# Edits to a nanobody designed against the transcriptional repressor TraM

The starting design was a 121-residue nanobody (VHH) that lay across a helical face of its target, the transcriptional repressor TraM, and reached a loop near the target's C-terminus. All structures and outcomes described here were computed rather than measured, and real binding may differ.

Target sequence: MELEDANVTKKVELRPLIGLTRGLPPTDLETITIDAIRTHRRLVEKADELFQALPETYKTGQACGGPQHIRYIEASIEMHAQMSALNTLYSILGFIPKVVVN

Starting nanobody sequence: EVQLVESGGGVVQPGGSLRLSCAASGFTFGFYTMSWVRQAPGKGPEWVSSIDEGGDITLYADSVKGRFTISRDNSKNTLYLQMNSLRPEDTALYYCARDLFGQSVESVDVSSQGTLVTVSS

Numbering runs sequentially along each chain and follows no antibody scheme. Binder T28, F31 and Y32 gathered around target D48. Further along the same helix, target R41 met the backbone of binder D99 and L100 and formed a salt bridge with binder D109. Binder E53 hydrogen-bonded to target H40, while binder I57, F101 and Q103 reached the target loop from I96 to V101.

## 1. G54D

The first edit gave an acidic side chain to binder G54, which had no stable contact with TraM. The predictions indicated that this variant may well bind more tightly than the starting design, and it became the best design so far. D54 formed a salt bridge with target K11, suggesting that the gain came from pairing opposite charges.

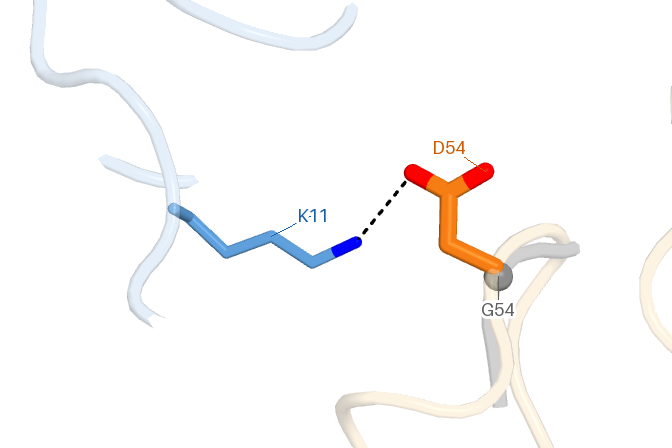
G54D beside target K11, with the old residue in gray, the new one in orange and target residues in blue. Throughout, dashed lines are the polar contacts of just the one model drawn; the text counts only contacts that most of the models share.

## 2. F31Y

Binder F31, which rested against target A47, D48 and M79, became tyrosine. The edit was predicted to preserve affinity relative to the best design so far and was not kept. Y31 retained those contacts and added a hydrogen bond to target Y72. The cost of stripping water from the hydroxyl may have offset the new bond.

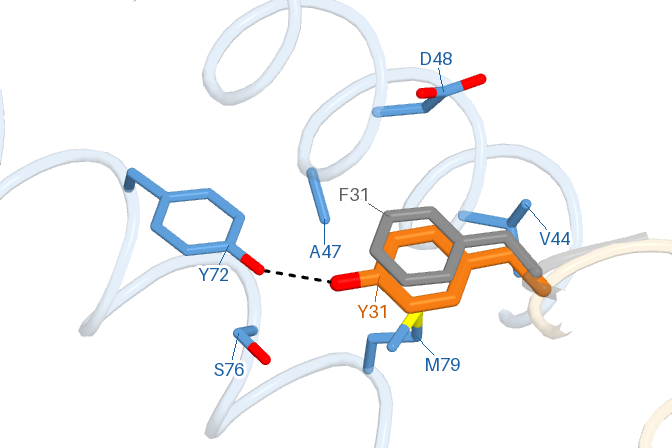
F31Y with target A47, D48, Y72 and M79.

## 3. T33I

Isoleucine replaced binder T33, which made no consistent target contact. Predicted binding trailed that of the best design so far, and threonine stayed. I33 did not engage the target either, so the contacts did not explain the loss.

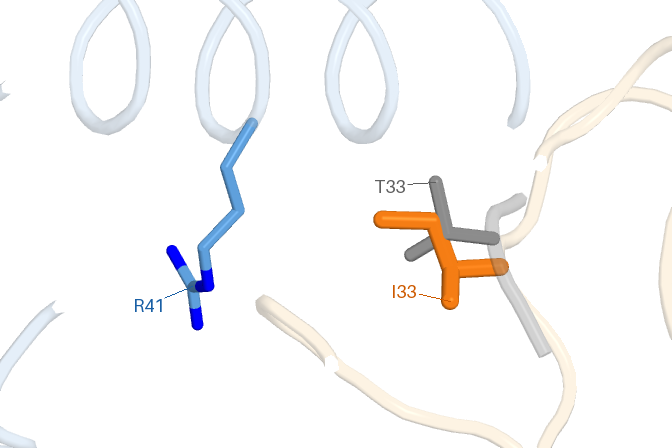
T33I near target R41.

## 4. F101Y+Q103G

This variant changed binder F101, which had no steady contact in the G54D model, and Q103, which hydrogen-bonded to the backbone of target I96 and lay against target K98. The modelled interface was far worse than that of the best design so far, and both edits were dropped.

The nanobody shifted on its target. Y101 met target M83, L86 and Y90 and hydrogen-bonded to N87, while G103 only grazed target M1. Binder W47, L59 and E106 also gained contacts. Losing the glutamine's hold on the loop may have allowed a poorer arrangement despite these additions, although this variant did not separate the two edits.

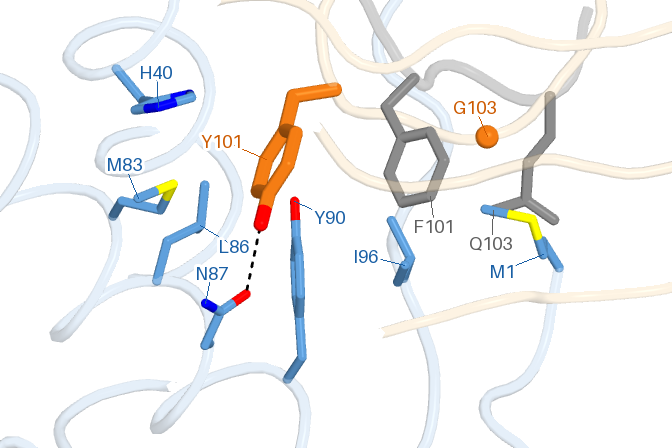
F101Y+Q103G with target M1, M83, L86, N87, Y90 and I96.

## 5. F27L+I57F

Binder F27, which brushed target D48 and Q52, became leucine, and I57, which contacted target K11 and I96, became phenylalanine. Predicted recognition of TraM was far poorer than in the best design so far, and neither edit was kept. The nanobody could not be placed reliably. A disturbed binder loop around position 27 or a poorly fitting ring at 57 could have been responsible.

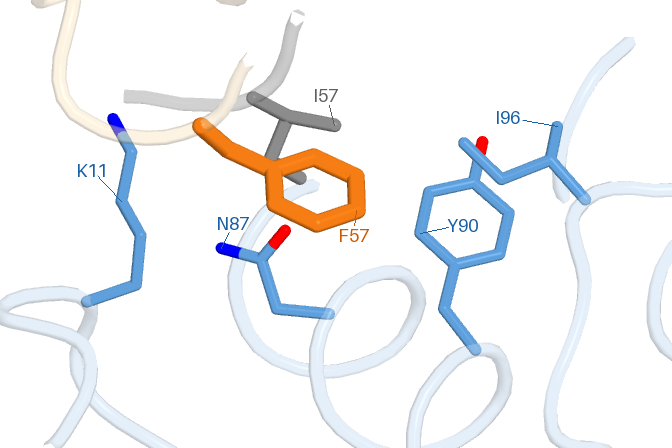
I57F with target K11, N87, Y90 and I96.

## 6. E106Y

Tyrosine replaced binder E106, which made only glancing contact with target V101. The variant was expected to bind far less tightly than the best design so far and was discarded. No dependable pose emerged. The glutamate's slight contact did not account for so large an effect, which may have involved the shape of the binder's own loop.

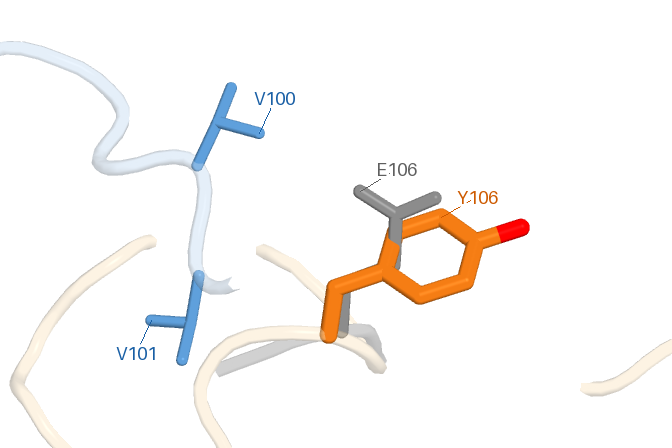
E106Y beside target V100 and V101.

## 7. F31L+Y32L

Leucines replaced binder F31, which lay on target A47, D48 and M79, and binder Y32, which touched target V44 and hydrogen-bonded to D48. The pair was predicted to reduce affinity sharply, leaving G54D as the best design so far. The binding position became uncertain. Leucine offers neither a flat ring nor a hydroxyl, so hydrophobic character alone was probably insufficient for at least one of these positions.

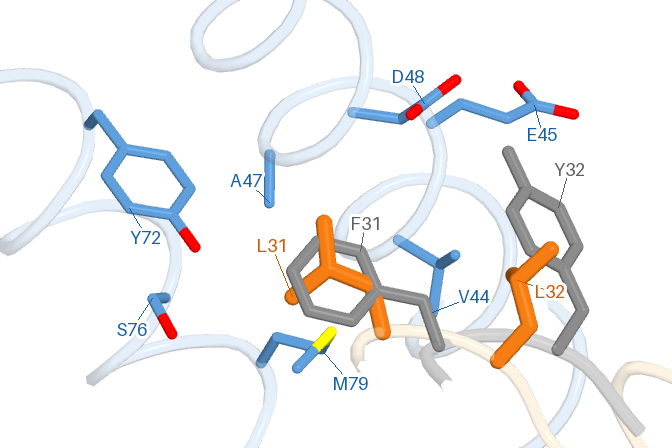
F31L+Y32L with target V44, A47, D48 and M79.

## 8. I57W

Binder I57, in contact with target K11 and I96, was enlarged to tryptophan. Computed binding surpassed that of G54D alone, making G54D+I57W the best design so far. W57 packed against target Y90 and I96 and hydrogen-bonded to target N87. The indole probably suited this mixed patch because it combines a broad nonpolar face with an NH donor, which isoleucine and phenylalanine lack.

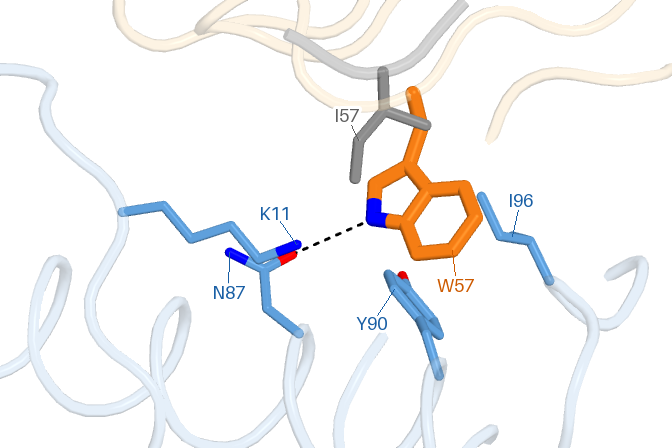
I57W with target K11, N87, Y90 and I96.

## 9. F101W

Tryptophan next replaced binder F101, which now sat among target I37, R38, V99 and V101. The predicted interface was much worse than that of the best design so far, so phenylalanine remained. Of those partners, W101 kept only I37. Binder Y32 and D109 also lost their contacts with target R41, although binder D56 gained a salt bridge to target K11. The larger ring apparently fitted poorly between helix and loop and unsettled neighbouring interactions.

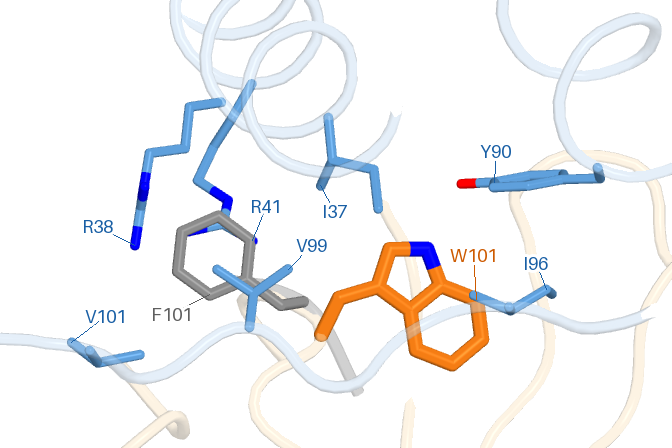
F101W with target I37, R38, R41, V99 and V101.

## 10. S107L

Binder S107, which only skimmed target V101, became leucine. Modelled recognition fell far below that of the best design so far, and the edit was dropped. With no reliable pose, the cause remained unclear, although this position may need a small or polar side chain.

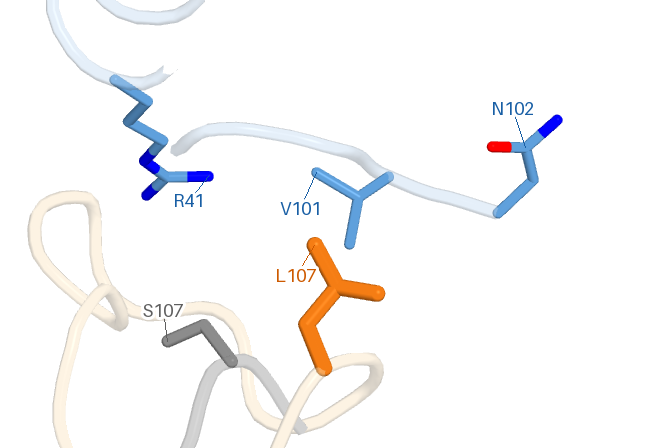
S107L near target R41, V101 and N102.

## 11. D52Q+Q103G

Binder D52, lightly touching target M83, became glutamine. Glycine replaced binder Q103, which hydrogen-bonded to the backbone of target I96 and P97 and leaned on K98. The predictions suggested that this variant may well bind less tightly than the best design so far, and it was set aside.

The pose shifted, with binder Q52 just reaching target M83 and N87 and G103 making no stable contact. Binder F31, L100 and F101 found new partners, but other contacts disappeared, including the bond from binder E53 to target H40. Both variants containing Q103G had moved, consistent with an anchoring role for Q103, though neither isolated that edit.

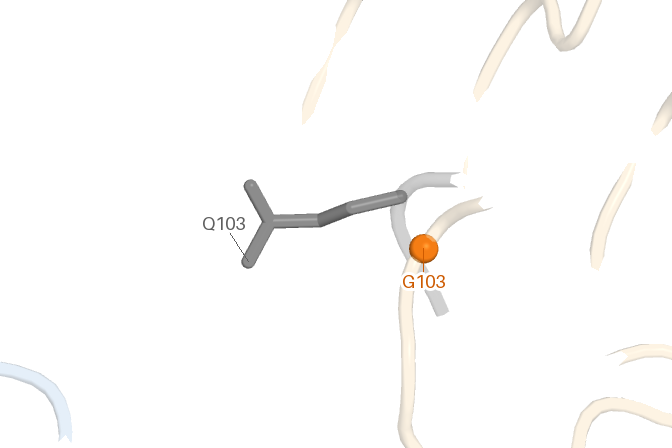
Q103G, with the old binder laid onto the new pose and no target residue close enough to be drawn.

## 12. L100Y

Tyrosine replaced binder L100, which packed against target R41 and hydrogen-bonded to it through the backbone. The edit was predicted to lower affinity relative to the best design so far and was not retained. Y100 still lay against R41, but the backbone bond was absent. A rigid ring may have fitted less well here while offering nothing to make up for that bond.

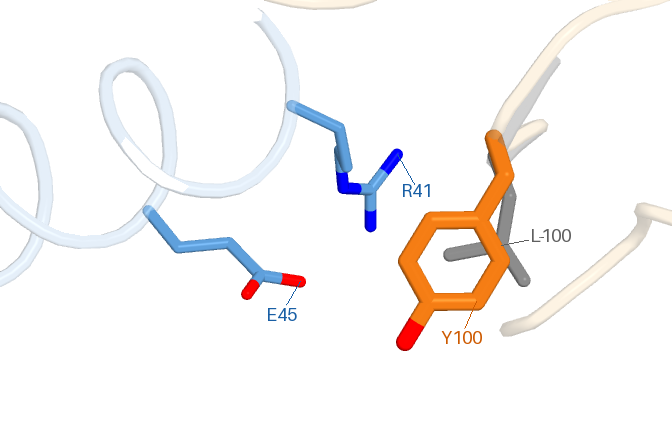
L100Y beside target R41 and E45.

## 13. T28S+Y32D

Binder T28, hydrogen-bonded to target D48 and Q52, became serine. Aspartate replaced binder Y32, which covered target R41, V44 and D48 and also bonded to D48. Predicted binding lagged far behind that of the best design so far, and the pair was rejected. No trustworthy placement was found. Removing the ring and putting a negative charge near target D48 was a plausible cause, but T28S may also have contributed.

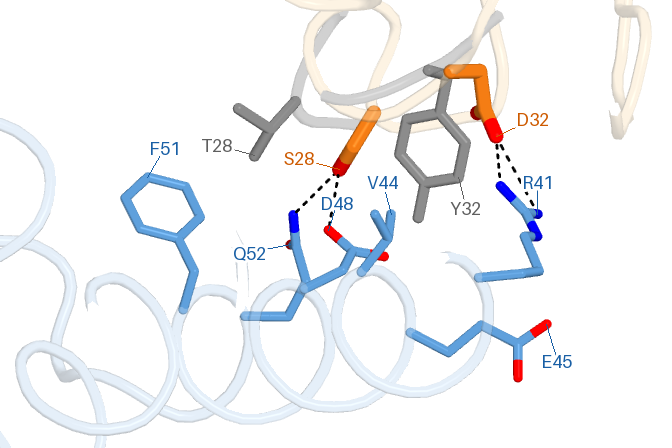
T28S+Y32D with target R41, V44, D48 and Q52.

## 14. W57S

Serine replaced binder W57, which rested on target Y90 and I96 and hydrogen-bonded to N87. The computed interface was far inferior to that of the best design so far, and tryptophan stayed. The nanobody no longer had a well-defined position. Serine was probably too short to cover the nonpolar patch that tryptophan, and in part isoleucine, had occupied.

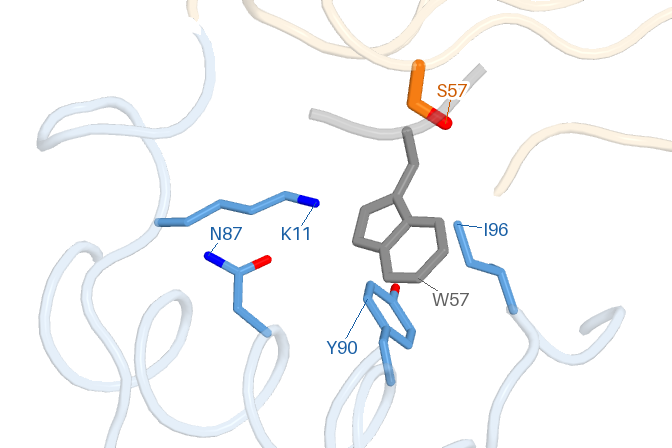
W57S with target K11, N87, Y90 and I96.

## 15. D52Q+L100R

Glutamine replaced binder D52, which grazed target M83, and arginine replaced binder L100, which held target R41 through packing and a backbone hydrogen bond. Predicted recognition improved over the best design so far, and both edits were carried forward.

Binder Q52 packed against target M83 and hydrogen-bonded to N87, plausibly helped by its longer, neutral side chain. R100 stayed against target R41 without the backbone bond, so that bond was evidently dispensable. Its flexibility and positive charge may have suited the neighbourhood of target E45, although no salt bridge was seen. Neither edit could be credited alone.

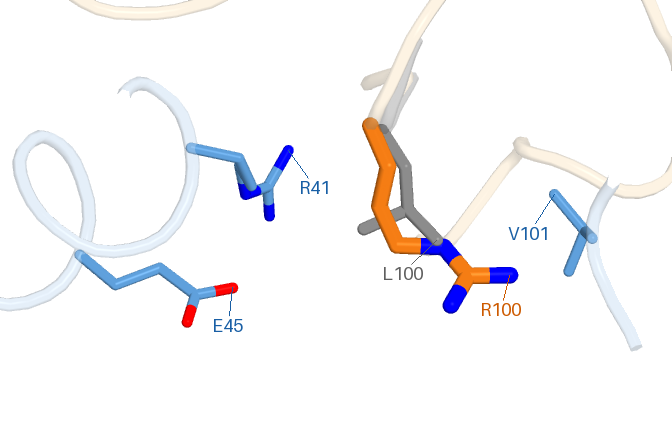
L100R with target R41, E45 and V101.

## 16. T28N

Asparagine replaced binder T28, whose side chain hydrogen-bonded to target D48 and Q52 and whose backbone also bonded to D48. The variant was expected to bind much less tightly than the best design so far and was discarded. N28 kept the backbone bond and touched target F51 but lost both side-chain bonds. The longer amide probably could not reproduce the geometry of threonine's hydroxyl.

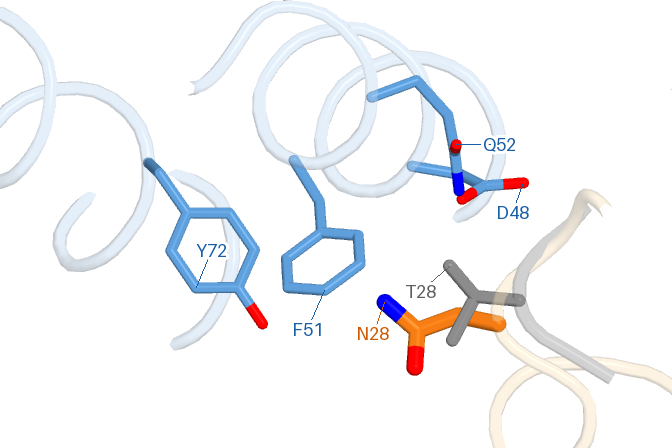
T28N with target D48, F51, Q52 and Y72.

## 17. F101Y

Binder F101, nestled among target I37, R38, R41, V99 and V101, became tyrosine. Affinity was predicted to remain about level with the best design so far, and phenylalanine was retained. Y101 kept the same partners, suggesting room for a hydroxyl but no benefit from it. This pointed toward Q103G, or the combination, as the problem in variant 4, though the background design differed.

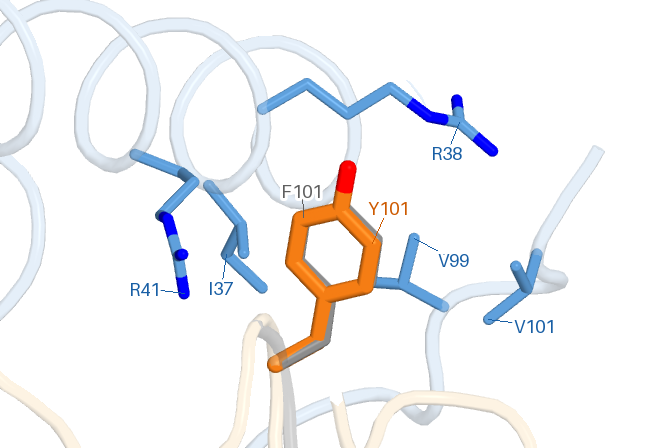
F101Y with target I37, R38, R41, V99 and V101.

## The final design and what TraM wants from a binder

The best design overall was D52Q+G54D+I57W+L100R. It had a confidently modelled interface and was predicted to bind far better than the starting design.

Final sequence: EVQLVESGGGVVQPGGSLRLSCAASGFTFGFYTMSWVRQAPGKGPEWVSSIQEDGDWTLYADSVKGRFTISRDNSKNTLYLQMNSLRPEDTALYYCARDRFGQSVESVDVSSQGTLVTVSS

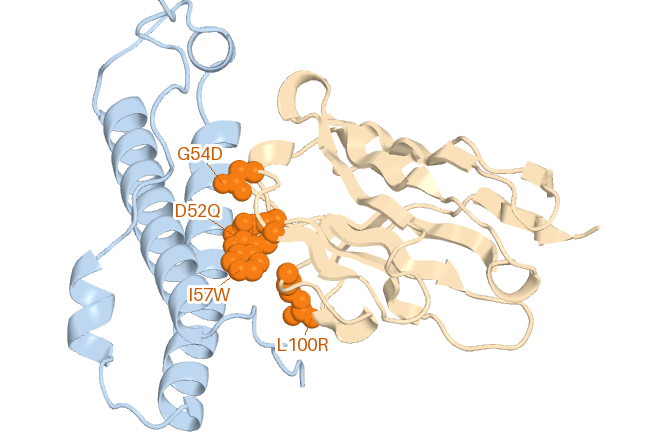
The final complex, with TraM in pale blue, the nanobody in pale orange and side chains that differ from the start as orange spheres.

Two contacts that accompanied earlier gains were absent from the final model. Binder D54 no longer formed its salt bridge with target K11, and target N87 bonded to binder Q52 instead of W57.

Around target D48, the predictions favored threonine at binder position 28, phenylalanine or tyrosine at 31, and tyrosine at 32. At the patch formed by target M83, N87, Y90 and I96, they favored tryptophan at binder 57 and glutamine at 52, the latter together with arginine at 100. Target R41 remained surrounded by binder Y32, D99, R100, F101 and D109. Toward the target's C-terminal loop, they favored a single aromatic ring at binder 101 and, on evidence from paired edits, a glutamine at 103 that bonded to the target backbone.

The predictions disfavored asparagine at binder 28, serine at 57, tyrosine at 100 and tryptophan at 101, as well as F27L+I57F and the pairs that removed Y32 or Q103. They also disfavored the more hydrophobic replacements tried at 33, 106 and 107, even though the original residues made little or no contact with TraM. Overall, they favored adding contacts while preserving the existing pose and its hold on target D48 and R41.